The target is a Tn3 transposase DDE domain-containing protein from Gammaproteobacteria.

Target sequence: MLDLYKQIPPTRITDLLLEVDAATGFTEAFTHLRTGAPCADRIGLMNVILAEGINLGLRKMADATNTHTFWELIRIGRWHVEGEAYDRALAMVVEASASSDGQFLLQTR

Starting minibinder sequence: DDDDDDDEFQRALESAVSSGSSSDFLRAASLFQRASRRSRDPNLSKRRKLFALALLFRAAPDPEGREEYRSQAREIRRQ

Structure prediction before any mutation:
């Protein structure tokens, strides 16, 4: 069914994030504000990160992916996605590039 | 943020993912980095930095490009 519609650009873009996460572990930075546990729903987390990063919004992301409801994405964003989590995630990508001979960060102009 | 920038983000990401070419990933990374610097919302700025990093990671898989990006990564972390 999904292949017939050919409507998976957001899922292909989250595959990019999955590839980076496999190398860096950056999604572990998005810990639950109350429990400190990593987000158990990596795909949902990446959908939130993508939707917020391109200003798509969680409603449109939920409609586009059909894998998560709007409210599931809202919950993930509310409990796991904070500015300090992004700081930790950025640091993890930088550290992985140093450790694995990977190289990844924009700073330049 | 600018609506034109929002459409451009999605198109750049789709083009890079579809083509798999380093130049498309670098172009997309540059877009996100410029948008990050323009953002007045610090959380949006950080989200866009993460995308820029991810795209650079994907763009430079070989050893020769790694040192340049590693240096850039250290500098951004210091900020």
């Amino acid at each position: 069914m999904l292949d017939l519609y050919k409507q998976i650009p957001p899922t292909r873009i989250t595959d990019l994030l999955l590839e980076v996460d496999a190398a860096t572990g950056f999604t572990e930075a998005f810990t639950h504000l109350r429990t400190g546990a990593p987000c158990a729903d990596r795909i949902g987390l990446m959908n939130v990160i993508l939707a917020e990063g391109i200003n798509l919004g969680l409603r449109k992301m939920a409609d586009a992916t059909n894998t998560h409801t709007f409210w599931e994405l809202i919950r993930i964003g509310r409990w796991h996605v904070e500015g300090e989590a992004y700081d930790r995630a950025l640091a993890m990508v930088v550290e992985a590039s140093a450790s694995s001979d990977g190289q990844f960060l924009l700073q330049t102009r | 943020d600018d609506d034109d920038d929002d459409d451009e983000f999605q198109r750049a990401l789709e083009s890079a993912v579809s083509s798999g070419s380093s130049s498309d990933f670098l172009r997309a990374a540059s877009l996100f980095q410029r948008a990050s610097r323009r953002s007045r919302d610090p959380n949006l700025s950080k989200r866009r930095k993460l995308f820029a990093l991810a795209l650079l990671f994907r763009a430079a898989p070989d050893p020769e490009g790694r040192e340049e990006y590693r240096s850039q990564a250290r500098e951004i972390r210091r900020q």

Every structure and outcome described here is a computational prediction about the binding interface, and none has been measured.

## Leucine in helix 3

What does F51L do, given that the binder's F51 rests against target L17, I49, L50 and G53?

The modelled interface improves, and this variant becomes the working design. L51 keeps only L17 and G53, but binder R48 gains a hydrogen bond to target N55 and binder L50 reaches target I49. A smaller hydrophobic side chain may let its neighbours settle closer.

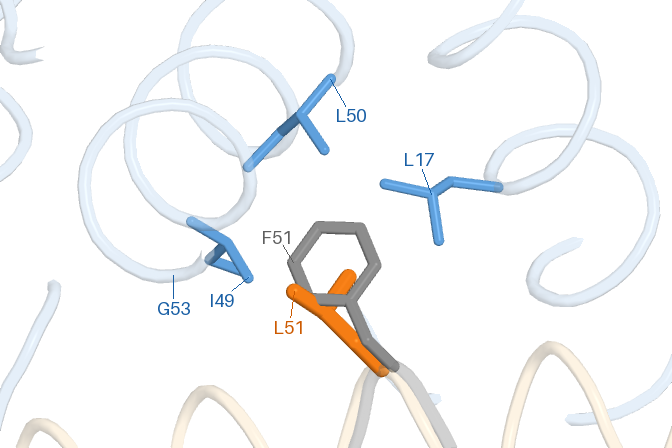
F51L beside target L17, I49, L50 and G53, with the old side chain gray, the new one orange and target residues blue. Throughout, dashed lines are the polar contacts of just the one model drawn; some don't hold up in repeat predictions, and the text doesn't count them.

## Positions 6 and 54

Binder D6 hydrogen-bonds to target N55, and binder A54 touches target V20. What follows from D6S+A54I?

The pair is expected to enhance affinity, and both changes are kept. S6 bonds to the backbone of target I54, while the binder's new isoleucine spans target V20 and F26, although the bond from R48 to target N55 goes. Filling hydrophobic space plausibly helps, but either change could be responsible.

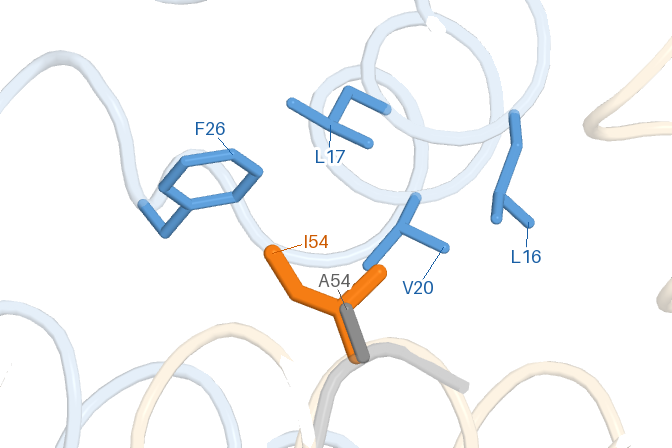
A54I with target L16, L17, V20 and F26.

## A lysine and a glutamate

How does L13K+N43E fare, when binder L13 lies against target I13 and binder N43 only grazes target Y86?

It is a much poorer predicted binder and is dropped. K13 hardly reaches I13, E43 just brushes target G83, and the binder shifts, with S6 and Q10 losing target I54. A charge on a hydrophobic patch is a likely cause, though the changes are not separated.

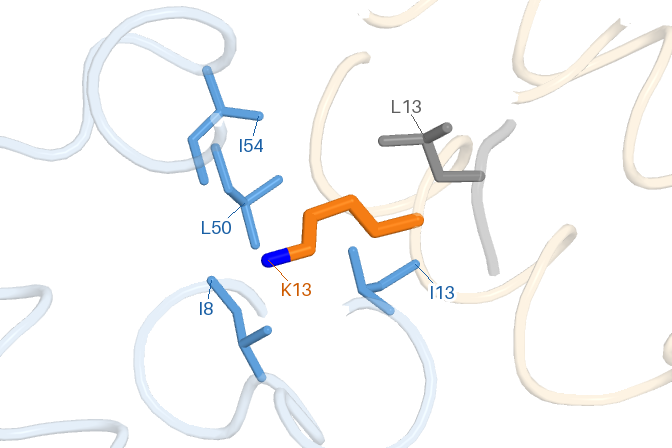
L13K with target I8, I13, L50 and I54.

## Histidine at 57

Binder F57 covers target V20, A23, T24, A96 and S97. What happens with F57H?

The modelled interface holds level, so F57 stays. Histidine gives up A23 but hydrogen-bonds to S97, perhaps making up for its smaller hydrophobic surface.

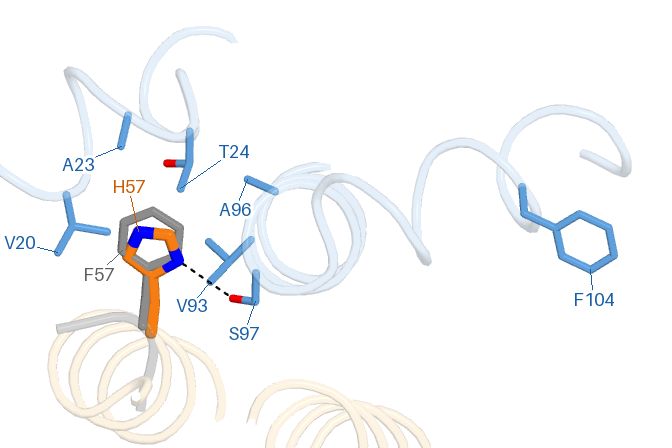
F57H among target V20, A23, T24, A96 and S97.

## Two aromatic positions

What about F9L+Y69F, where binder F9 leans on target I54 and binder Y69 has no stable partner?

Predicted affinity is much the same, and neither change is adopted. L9 still meets I54 and F69 finds target V93 and S97, but binder L50 loses target F26 and I49. The gains and losses may cancel.

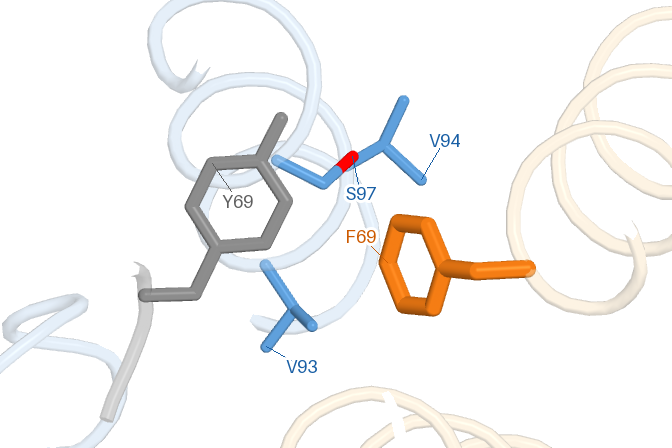
Y69F near target V93, V94 and S97, with the old binder overlaid on the new pose.

## Histidine in helix 2

Binder F32 also sits against target I54. How does the interface respond to F32H?

The modelled interface deteriorates sharply, and F32 is retained. H32 only skims target G53 and I54, binder Q10 loses I54, and binder R47 and R48 lose hydrogen bonds to target Y86 and G53. A smaller, polar ring seems to support this region poorly.

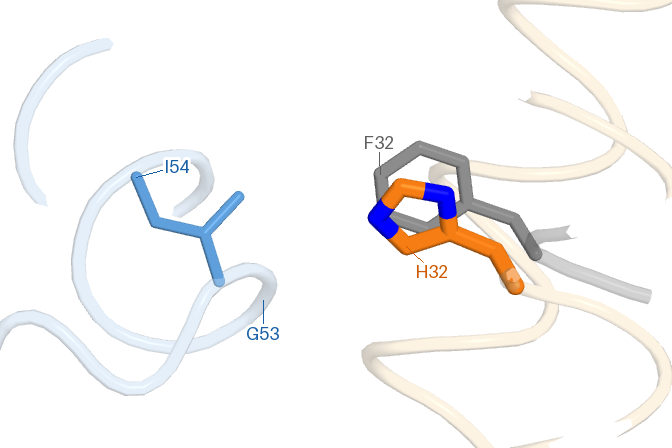
F32H beside target G53 and I54.

## Near the N-terminus

Binder D3 has no lasting contact with the target. Does the longer side chain of D3E matter?

The variant is neither a better nor a poorer predicted binder, and is left aside. E3 keeps the charge and likewise finds no steady partner.

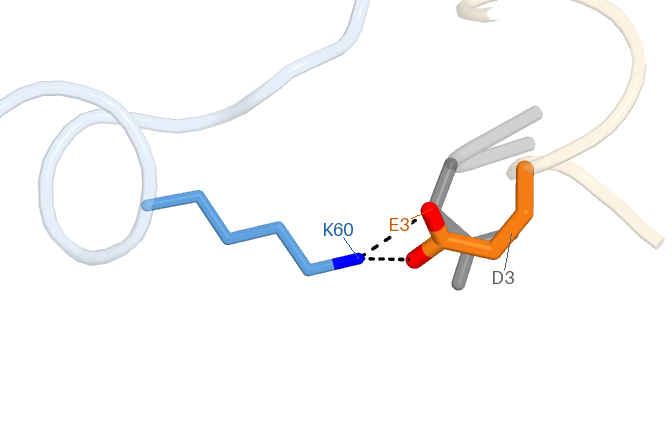
D3E near target K60, with the old binder overlaid on the new pose.

## The phenylalanines of helix 2

What comes of F25L+F32W, which replaces the binder's rings against target L16 and I54, respectively?

It is expected to reduce affinity greatly and is discarded. L25 scarcely reaches L16. W32 does contact target G53 and I54, yet binder Q10, R47 and L50 each lose an interaction. Leucine may be too short, tryptophan too bulky, or both.

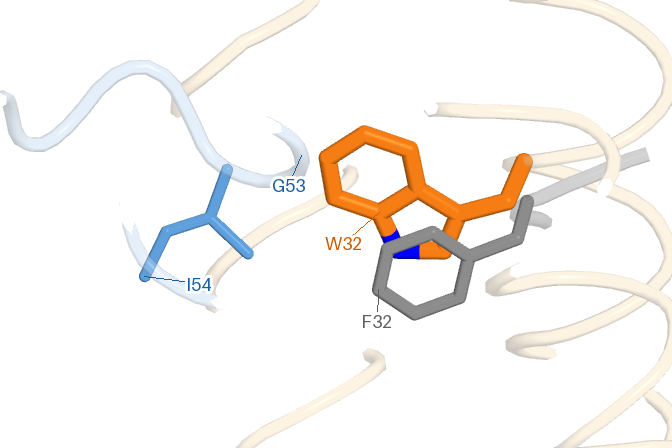
F32W beside target G53 and I54.

## A hydroxyl at 32

What if binder F32, the ring against target I54, merely gains a hydroxyl through F32Y?

The result is a poorer predicted binder, though less so than with histidine, and F32 stays. Y32 makes only glancing contact with target G53 and I54, while binder S6 and F9 lose I54. The replacements tried together suggest a site sensitive to both ring size and polarity.

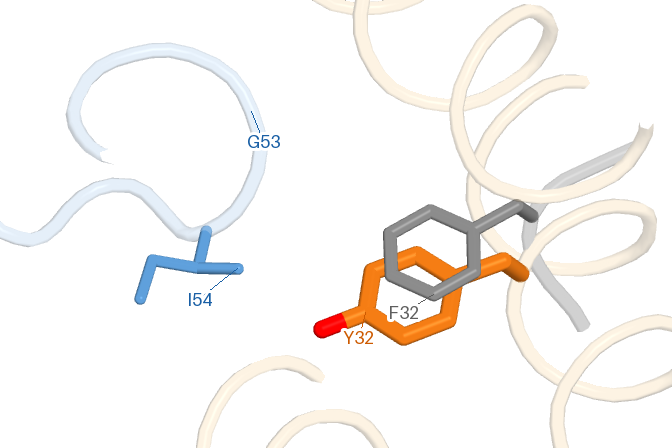
F32Y beside target G53 and I54.

## Rings on helix 4

Neither Y69 nor A73 of the binder steadily touches the target. What does Y69H+A73F bring?

Expected affinity hardly moves, and the working design stands. H69 stays unengaged, while F73 meets target S97. A ring against a small polar residue probably adds little hydrophobic burial.

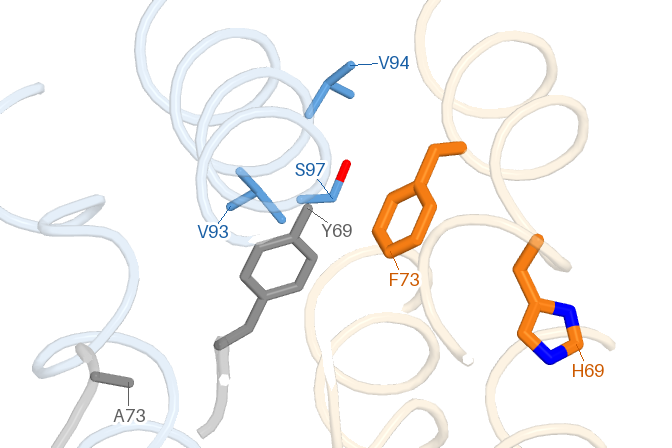
Y69H+A73F near target V93, V94 and S97, with the old binder overlaid on the new pose.

## Basic residues in helix 3

Binder L44 brushes target E52 and G53, and binder R48 lies against G53, bonding to its backbone. Where does L44R+R48K lead?

The modelled interface improves, and both changes enter the working design. K48 preserves the G53 interactions and adds a hydrogen bond to target N55, which R44 lightly touches, although binder R47 loses its bond to target Y86. Lysine may suit this polar turn, but its share of the gain is not isolated.

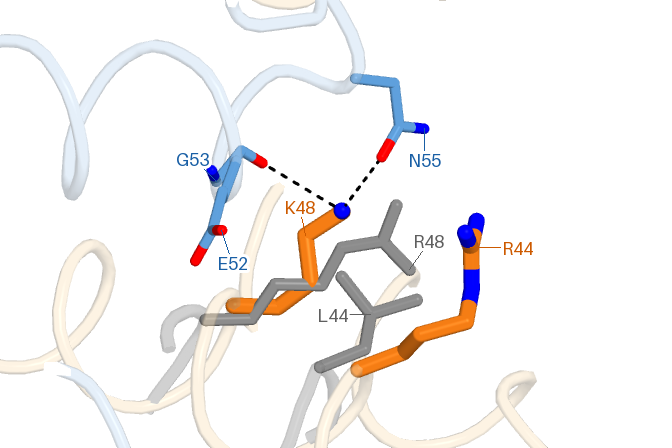
L44R+R48K with target E52, G53 and N55.

## Positions 5 and 43

What does D5E+N43I do, with binder D5 just within reach of target N55 and binder N43 grazing target G83?

Predicted affinity is essentially unchanged, so neither is kept. E5 hydrogen-bonds to N55 and I43 rests on target Y86. These contacts may be too peripheral to count.

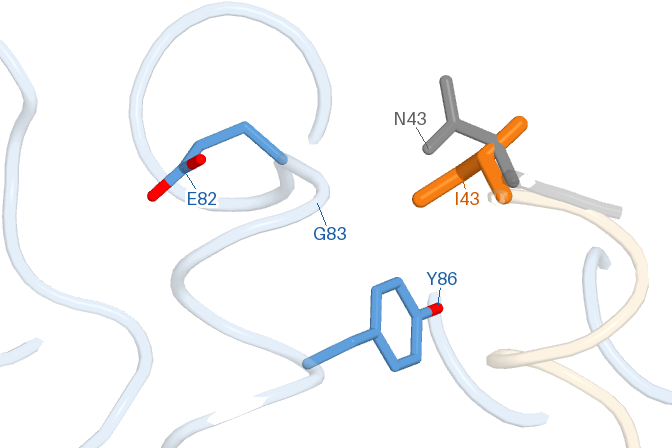
N43I near target E82, G83 and Y86.

## Threonine with histidine

Binder V17 contacts target L16, and the patch under binder F57 now includes target V93. How does V17T+F57H compare?

It is a comparable predicted binder and is not carried forward. T17 touches target R12 and L16, while H57 keeps target V20 and T24 and bonds to S97. Threonine's valine-like shape may make it easy to accommodate.

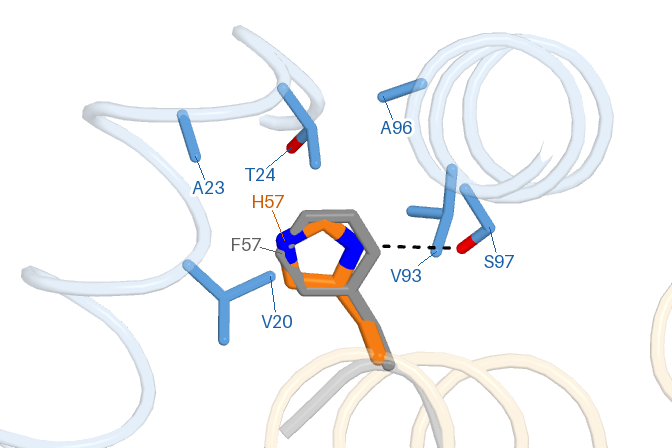
F57H with target V20, A23, T24, V93, A96 and S97.

## An amide at 70

Binder R70 lies along target S97 and A98, bonds to the S97 backbone and forms a salt bridge with target D101. What is the effect of R70N?

The modelled interface is about as good as before, and R70 remains. N70 loses D101 but keeps the other interactions and adds a hydrogen bond to the S97 side chain. The salt bridge appears dispensable.

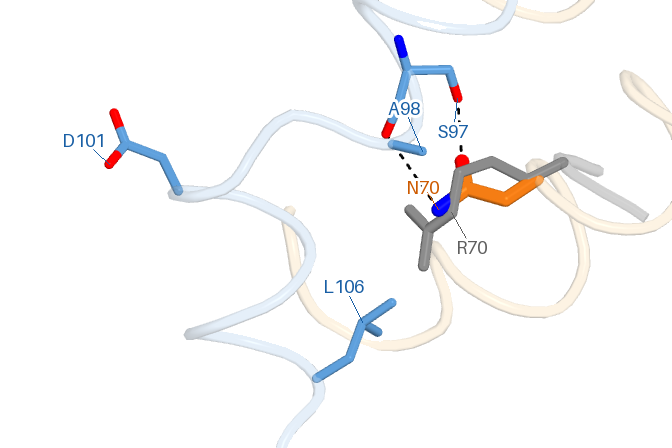
R70N with target S97, A98 and D101.

## Two aliphatic positions

Binder L13 meets target I13, and binder I54 meets target V20 and F26. What happens under L13A+I54L?

The pair is expected to reduce affinity and is set aside. Both new residues keep the same partners, so the contacts alone do not explain the decline. Alanine buries less surface and leucine branches differently from isoleucine, and either might loosen the fit.

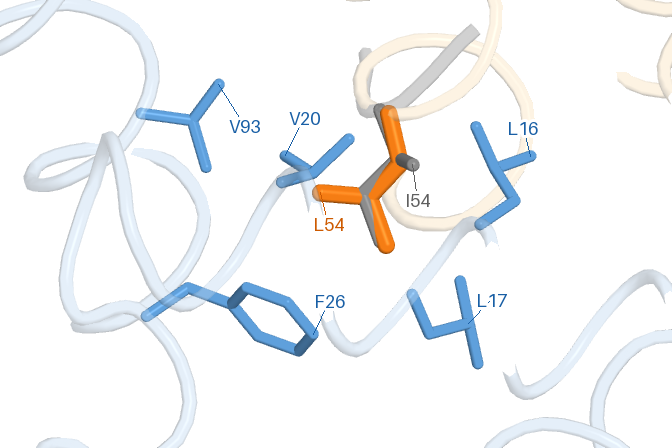
I54L among target L16, L17, V20, F26 and V93.

## Position 57 on its own

With R44 and K48 in place, what does F57H alone do to the binder's cover of target V20, A23, T24, V93, A96 and S97?

Expected affinity stays level, and phenylalanine is retained. H57 lets go of A23, V93 and A96 but again bonds to S97, suggesting that this patch accepts a polar ring.

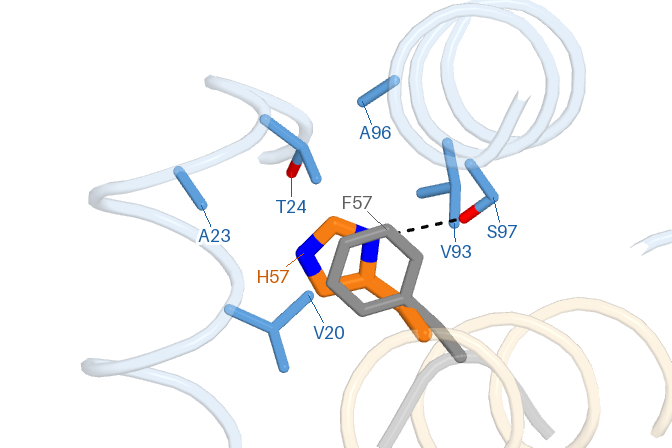
F57H with target V20, A23, T24, V93, A96 and S97.

## Along helix 3

Binder N43 skims target G83, while binder F57 spans the patch from target V20 to S97. What do N43I+F57H do together?

The modelled interface neither improves nor deteriorates appreciably, and the variant is passed over. I43 meets target Y86, and H57 holds V20 and T24 without bonding to S97. The binder shifts, breaking the salt bridge from R70 to target D101 and bringing Y69 against target E19, A22 and A23, which may compensate.

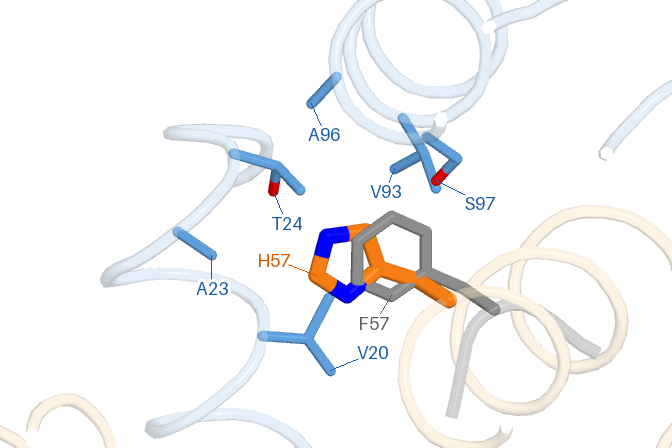
F57H, from N43I+F57H, near target V20, A23, T24 and S97.

## Histidine and glycine

Binder D2 and A73 make only faint contact with target N55 and V94, respectively. What follows from D2H+A73G?

This is a similar predicted binder, and the working design is unchanged. H2 has no stable partner, G73 brushes target A22, and the binder shifts, again parting R70 from target D101. The placement of helix 4 may be only loosely defined.

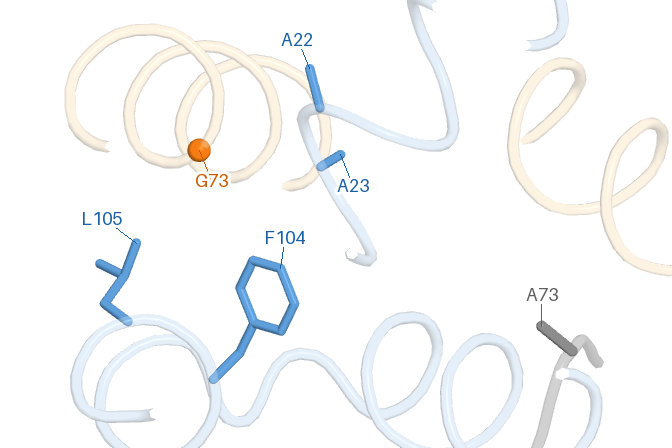
A73G near target A22, A23, F104 and L105, with the old binder overlaid on the new pose.

## Alanine and lysine

Binder S18 hydrogen-bonds to target R12, and binder R70 engages target S97, A98 and D101. How does S18A+R70K turn out?

Predicted affinity shows little difference, and the changes are not taken up. A18 loses the bond, and K70 lies against target E19 instead. Neither original polar interaction seems essential.

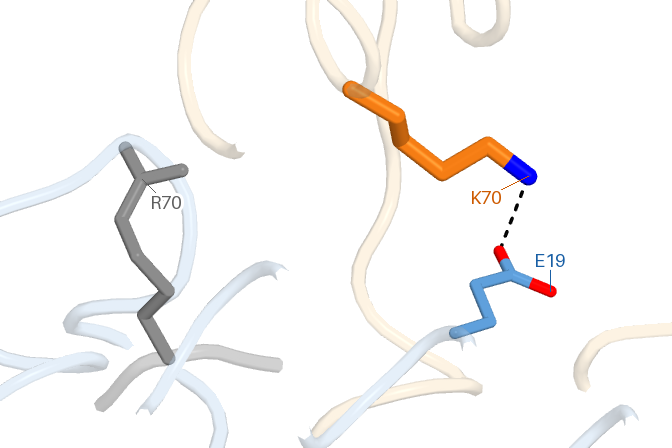
R70K near target E19, with the old binder overlaid on the new pose.

## What this target wants

The best design carries D6S+L44R+R48K+F51L+A54I. It is a far better predicted binder than the start, and its interface is modelled with confidence.

Final sequence: DDDDDSDEFQRALESAVSSGSSSDFLRAASLFQRASRRSRDPNRSKRKKLLALILLFRAAPDPEGREEYRSQAREIRRQ

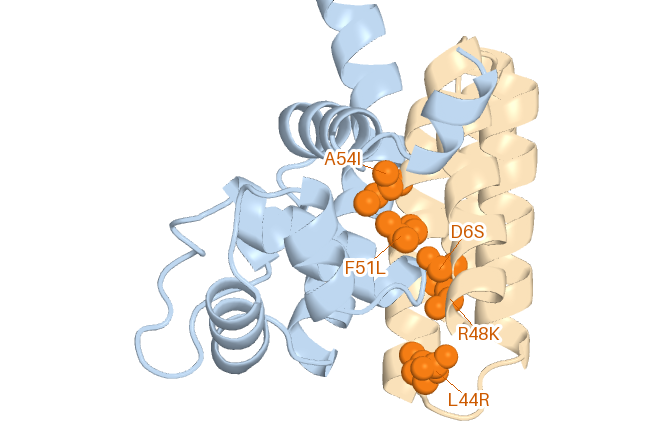
The final complex, with the target pale blue, the binder pale orange and side chains that differ from the start as orange spheres.

The predictions favor a hydrophobic face on binder helix 3. L50 lies against target F26, F30, Y86, A89 and L90, with L53 against target L90 and V93. Leucine is preferred to phenylalanine at binder position 51, and isoleucine at 54, introduced alongside S6, covers target V20 and F26. Position 57 accepts phenylalanine or histidine.

From the other helices, they favor keeping F32 against target I54, where histidine and tyrosine both do worse. L13 against target I13 and F25 against target L16 also look worth keeping, though they were changed only in pairs.

Around this core, the favored design uses K48, introduced with R44, to hydrogen-bond to target G53 and N55. Binder K46, R47 and R58 form salt bridges with target D87, E52 and E19, but their importance is untested. The N-terminal acids and positions 69, 70 and 73 tolerate the changes tried, without gain.

The predictions weigh against polar or bulkier rings at binder position 32, and against pairs that charge or shrink L13 or shorten F25. Extra contacts at the margins seldom help, and a close hydrophobic fit appears to matter more.